# Nanobody substitutions at the surface of very short patch repair endonuclease

The target was bacterial very short patch repair endonuclease.

Target sequence: MADVHSVETRSYNMSQIKGKNTKPEMLVRKFLHANGFRYRLHVKDMPGRPDIILPKYKTVIFINGCFWHGHEGCKYYVIPKTRTDWWRQKINSNINNDRKACQKLTENQWNVIVIWECELRKDKLENTLKELLVKLGKT

Starting nanobody, numbered sequentially along the chain: EVQLVESGGGLVQAGGSLRLFCAASGFTVRYFQIAWLRQAPGKRREWVALINSNGILVYADSVKDRFTISRDNAKNTVSLQMNSLKPEDTAIYFCARPGKLGRYLWGQGTQVTVSS

Nothing here was measured: the structures and the effects on binding all came from computational prediction.

## CDR2 and CDR1 around target Thr106

The Leu50Ile mutant probably bound more strongly than the starting nanobody, and it became the reference. With leucine at this CDR2 position, the nanobody could not be placed reliably on the target. With isoleucine it could, and Ile50 rested against Thr106 on a target helix. Isoleucine branches closer to the backbone, which may have suited the short threonine side chain, though there was no dependable earlier contact for comparison.

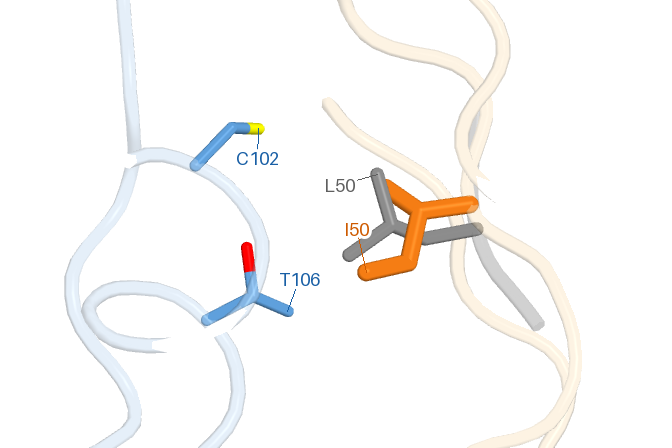
Leu50Ile, with the old side chain in gray, the new one in orange, and target Cys102 and Thr106 in blue. Dashes in these pictures mark polar contacts in a single prediction; the text counts only contacts that most of the models share.

When Gln33Ser was made in CDR1, binding was likely to be poorer. Gln33 had formed hydrogen bonds with target Thr106 and the backbone of target Trp110, whereas the mutant had no convincing docking arrangement. Serine is also polar, but it was presumably too short to reach those partners. Gln33 stayed.

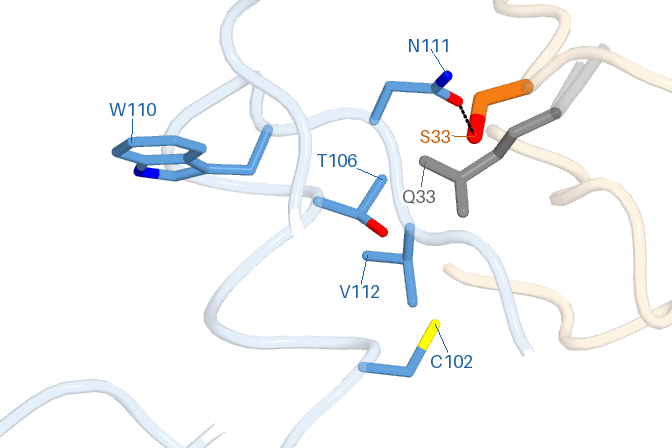
Gln33Ser beside target Cys102, Thr106, Trp110, Asn111 and Val112.

## CDR1 at the C-terminal helix and CDR3 near target Lys56

The mutant combining Tyr31His, Phe32Glu, Gly102Tyr and Tyr104His, modelled with the target, was seemingly a weaker binder. In the reference, Tyr31 lay across Glu131, Val134 and Lys135 of the target's C-terminal helix, which Phe32 also grazed. In CDR3, Gly102 skimmed the region around target Lys56, and Tyr104 leaned on target Thr106 and Gln109. The mutant lost any reliable placement. Exchanging aromatic surface for more polar groups could have been responsible, but no single substitution could be blamed, and none was kept.

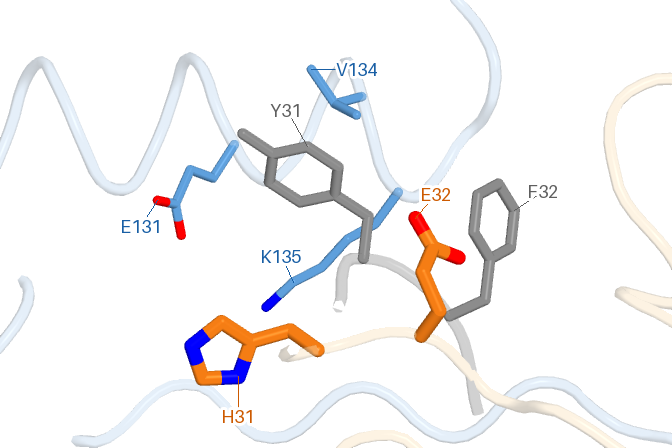
Tyr31His and Phe32Glu opposite target Glu131, Val134 and Lys135.

The single Gly102Tyr mutant probably bound about as strongly as the reference. Where glycine had only brushed the target, tyrosine packed against target Pro55 and Lys56 and hydrogen-bonded to the Lys56 backbone. These added contacts brought no evident benefit, so Gly102 remained. The result also suggested that this tyrosine alone had not caused the preceding loss.

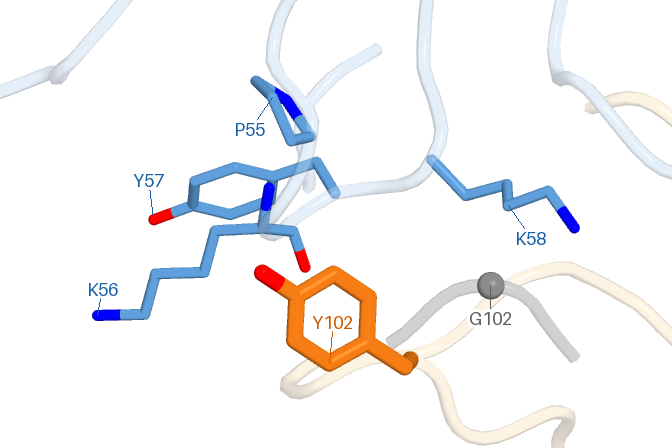
Gly102Tyr with target Pro55, Lys56, Tyr57 and Lys58.

With Tyr31Leu, binding was expected to be better, and this mutant became the reference. Tyrosine had covered target Glu131, Val134 and Lys135, while leucine packed only against Glu131. The neighbouring nanobody residue Phe32, however, now settled onto target Val134. A smaller hydrophobic side chain may have let the loop sit more comfortably on the helix, even though position 31 itself touched less of it.

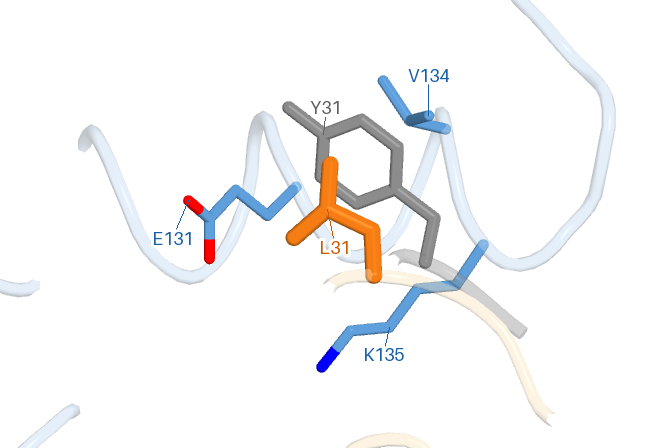
Tyr31Leu facing target Glu131, Val134 and Lys135.

Modelled in the complex, the mutant carrying Arg30Tyr, Phe32Gly, Ile50Val and Gly102Asp appeared to be a far weaker binder. The salt bridge from Arg30 to target Glu131 gave way to a glancing tyrosine contact, and Gly32 had no side chain to put against target Val134. Val50 still met target Thr106, and Asp102 gained a salt bridge to target Lys58, but the nanobody shifted on the target. The new charge pair apparently could not offset the other changes, of which the CDR1 losses were the likeliest cost. The reference was retained.

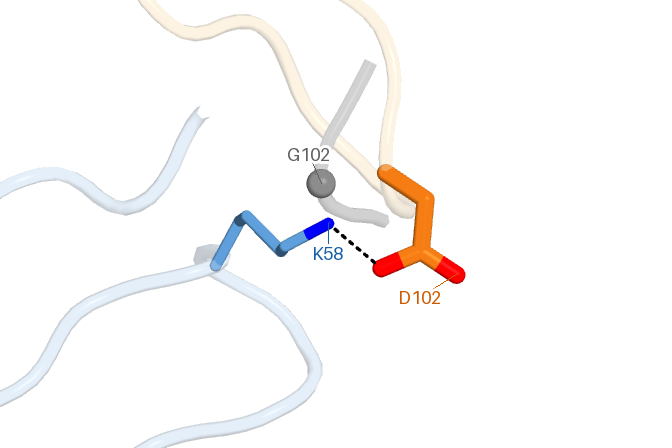
Gly102Asp near target Lys58, with the old nanobody superimposed on the new pose.

The Gly99Phe mutant probably bound much as the reference did. Neither glycine nor phenylalanine at this CDR3 position made a persistent contact with the target. The large ring seemed to be tolerated without finding a partner, and it was not adopted from this mutant.

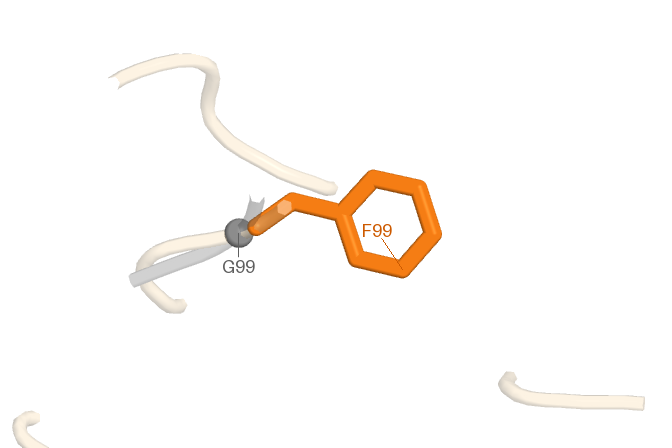
Gly99Phe, with no target residue near enough to be drawn.

When Ile50Pro and Gly102Glu were made together, binding was likely to be poorer. Pro50 kept only a marginal contact with target Thr106, while Glu102 packed against target Lys58 without forming a salt bridge. Elsewhere, Leu31 reached target Val134, and framework Trp47 gained packing against target Thr106 and a hydrogen bond to its backbone. Loss of the isoleucine contact, or proline's constraint on the backbone, may have outweighed those gains, although the glutamate's effect was not separated out. Both substitutions were dropped.

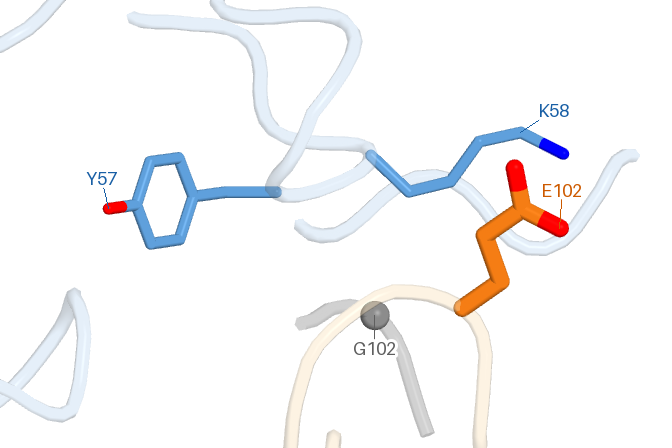
Gly102Glu alongside target Tyr57 and Lys58.

The Phe32Met and Leu101Gly mutant, modelled with the target, was seemingly a far stronger binder and became the reference. Met32 preserved the packing against target Val134 with a more flexible side chain. Leu101 had pressed on target Lys56, whereas Gly101 only skimmed Lys56 and Tyr57. New contacts appeared at unchanged positions: Gln33 packed against target Asn111, and Lys100 formed a main-chain hydrogen bond with the backbone of target Gly137. Glycine may have freed CDR3 to approach the target differently, but the improvement could be credited only to the pair.

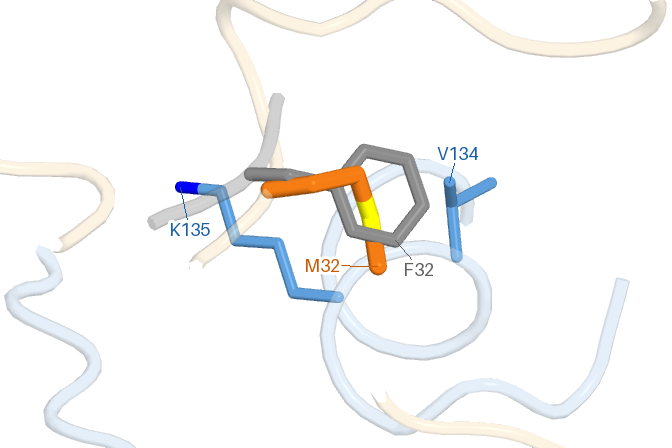
Phe32Met next to target Val134 and Lys135.

## The target strand and its flanking helices

The mutant with Val58Asn and Arg97Gln probably bound much less strongly. Val58 in CDR2 had packed against target Thr106 and Glu107, while asparagine merely grazed target Gln103. In CDR3, glutamine lost the light contacts that Arg97 had made with target Val134, Gly137 and Thr139.

The nanobody also moved. Gln33 and Asn54 gained hydrogen bonds to the target backbone at Val112 and Val114, respectively, and Ser53 met target Lys135. Meanwhile, Trp47 lost its packing against target Gln109, and Asn52 its hydrogen bond to target Thr106. Removing a hydrophobic contact from that helix plausibly helped unseat the nanobody, though either substitution could have contributed. The reference stood.

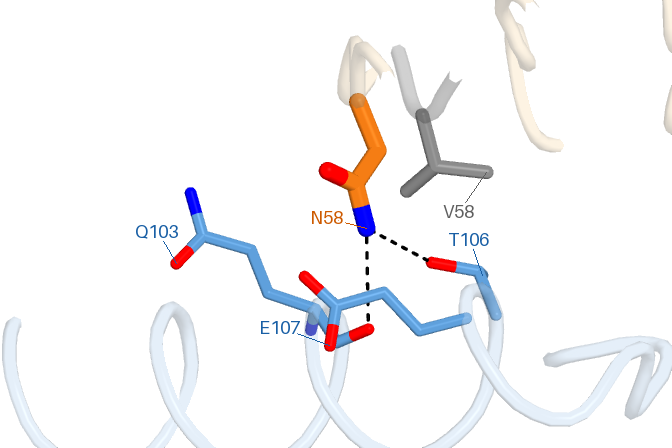
Val58Asn with target Gln103, Thr106 and Glu107.

With Thr28Pro, Ile34Thr, Asn52Ser and Gly99Phe together, binding was expected to be better, and all four passed into the reference. Their own contacts explained little. Pro28 came within light reach of target Val134, and position 34 had no lasting target contact before or after. Ser52 gave up the hydrogen bond to target Thr106, and Phe99 brushed target Gly137 and Thr139 where glycine had brushed Leu136 and Gly137. The clearest gain was a hydrogen bond from Gln33 to the backbone of target Val112, perhaps through a change in loop shape. That bond had also appeared in the preceding mutant, so it was no guarantee of improvement.

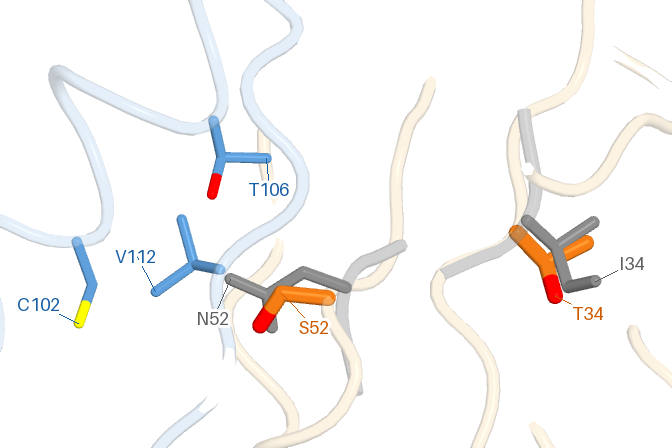
Asn52Ser and Ile34Thr, shown with target Cys102, Thr106 and Val112.

In the modelled complex, the Leu31Gln and Ser53Val mutant seemed a weaker binder. By this stage Leu31 spanned target Glu131, Val134 and Lys135. Glutamine hydrogen-bonded to Glu131 and still packed against it and Lys135, but left Val134. Val53 made firmer contact with target Lys135 than serine had. Elsewhere, Arg30 lost its salt bridge to target Glu131, Gln33 its bond to target Val112, and Val58 its packing against target Gln103. Gln31 may have competed with Arg30 for the same carboxylate, although Val53 could also have disturbed the fit. Neither was kept.

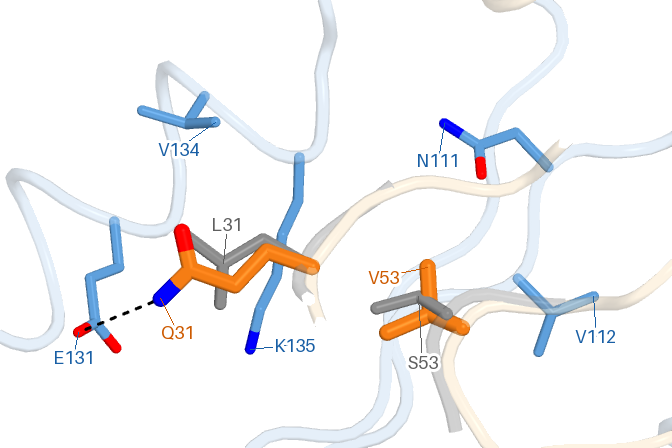
Leu31Gln and Ser53Val among target Asn111, Val112, Glu131, Val134 and Lys135.

The Phe27Val mutant probably bound about as well as the reference. Phe27 in CDR1 had made no consistent target contact, and valine only just reached target Val134. Trp47 gained packing against target Glu107 and Ile56 against target Arg99, while Arg97 hydrogen-bonded to the backbone of target Val134. Met32, however, no longer packed against that valine. The gains and the loss may have cancelled, and Phe27 stayed.

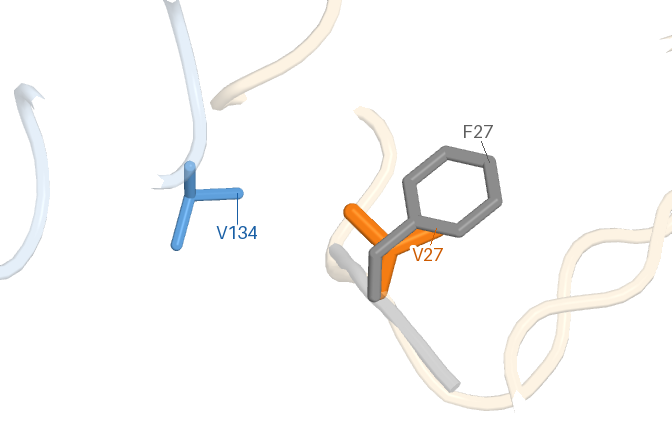
Phe27Val near target Val134.

When Gln33Lys, Ile56Gly, Val58Trp and Gly101Val were combined, binding was likely to be far poorer, and the reference was unchanged. Gln33 had bonded to the backbone of target Trp110 and Val112 and lain against Asn111. Ile56 had covered target Cys102 and Gln103, Val58 had covered target Gln103, Thr106 and Glu107, and Gly101 had sat lightly by target Lys56 and Tyr57. No trustworthy complex emerged for the mutant. Any of the changes could have mattered: the lysine side chain cannot accept hydrogen bonds as an amide does, glycine removes packing surface, tryptophan needs much more room, and valine restricts a backbone that glycine leaves flexible.

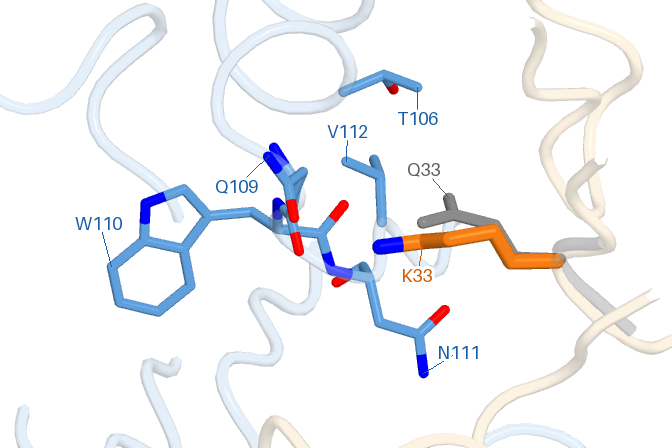
Gln33Lys, with the mutant superimposed on the earlier design's pose beside target Thr106, Gln109, Trp110, Asn111 and Val112.

## CDR3 between target Lys56 and Asn111

The Gly102Leu mutant, modelled with the target, was seemingly no different as a binder. Gly102 by now made a backbone-to-backbone hydrogen bond with target Lys56. Leucine preserved it and added packing against target Lys56, Tyr57 and Lys58. As with the earlier tyrosine, extra side-chain contact here appeared to be worth little, and glycine was retained.

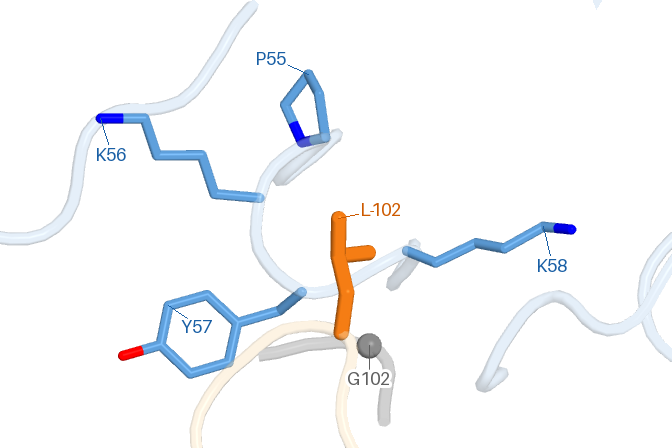
Gly102Leu beside target Pro55, Lys56, Tyr57 and Lys58.

The mutant bearing Arg30Asp, Ile50Pro, Pro98Lys and Phe99Leu probably bound far less strongly. In the reference, Arg30 paired with target Glu131, Ile50 rested on target Thr106, Pro98 packed against target Asn111, and Phe99 grazed target Gly137 and Thr139. The mutant could not be positioned with confidence. Aspartate would have brought a negative charge toward Glu131, while adding one proline and removing another could have distorted CDR2 and CDR3. These effects could not be separated, and none of the substitutions was carried forward.

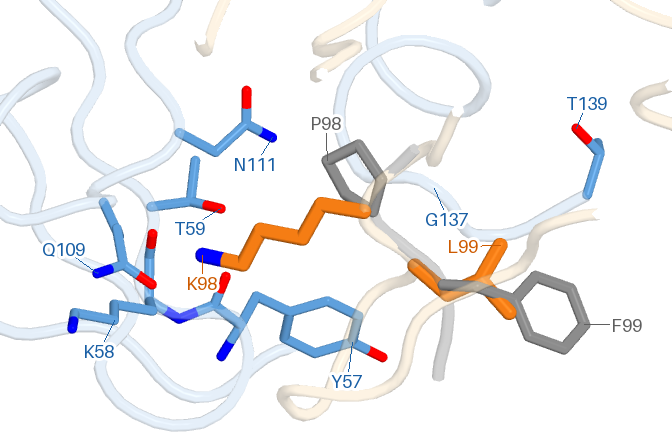
Pro98Lys and Phe99Leu, with the mutant overlaid on the earlier design's pose near target Tyr57, Lys58, Gln109, Asn111, Gly137 and Thr139.

## The interface as a whole

The best design carried Thr28Pro, Tyr31Leu, Phe32Met, Ile34Thr, Leu50Ile, Asn52Ser, Gly99Phe and Leu101Gly. It was predicted to bind far better than the starting nanobody, with a confidently modelled interface.

Its sequence was: EVQLVESGGGLVQAGGSLRLFCAASGFPVRLMQTAWLRQAPGKRREWVAIISSNGILVYADSVKDRFTISRDNAKNTVSLQMNSLKPEDTAIYFCARPFKGGRYLWGQGTQVTVSS

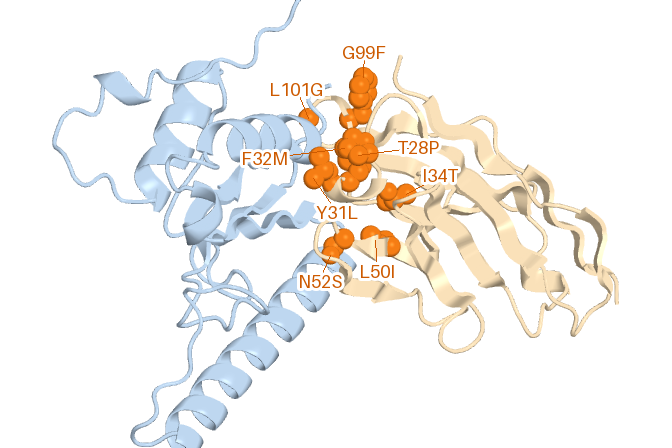
The whole final complex, with the target in pale blue, the nanobody in pale orange, and side chains that differ from the start as orange spheres.

At the target's C-terminal helix, the predictions favored a positive charge beside flexible hydrophobic side chains in CDR1: Arg30 for target Glu131, with Leu31 and Met32 around target Val134. At the target strand and adjoining loop, they favored the long, neutral amide of Gln33, which reached the backbone of target Trp110 and Val112. Pro98 against target Asn111 and Asn54 against target Val114 completed that patch.

Along the helix bearing target Thr106, the preferred surface was branched and aliphatic, made of Ile50, Ile56 and Val58, with framework Trp47 against nearby target Gln109. CDR3 relied largely on hydrogen bonds to the target backbone, from Arg97 to Thr139 and from the Gly102 main chain to Lys56. Glycine sufficed at nanobody positions 101 and 102, and added bulk at 102 brought no predicted gain.

The clearest thing to avoid was shortening Gln33 to serine. With less certainty, because the substitutions came in groups, the predictions also disfavored removing the positive charge at nanobody position 30, making 31, 32 or 58 more polar, stripping the side chain from 32 or 56, and putting proline at 50. Overall they favored keeping the CDR1 and CDR2 contacts intact together over gaining a new hydrogen bond or salt bridge at their expense.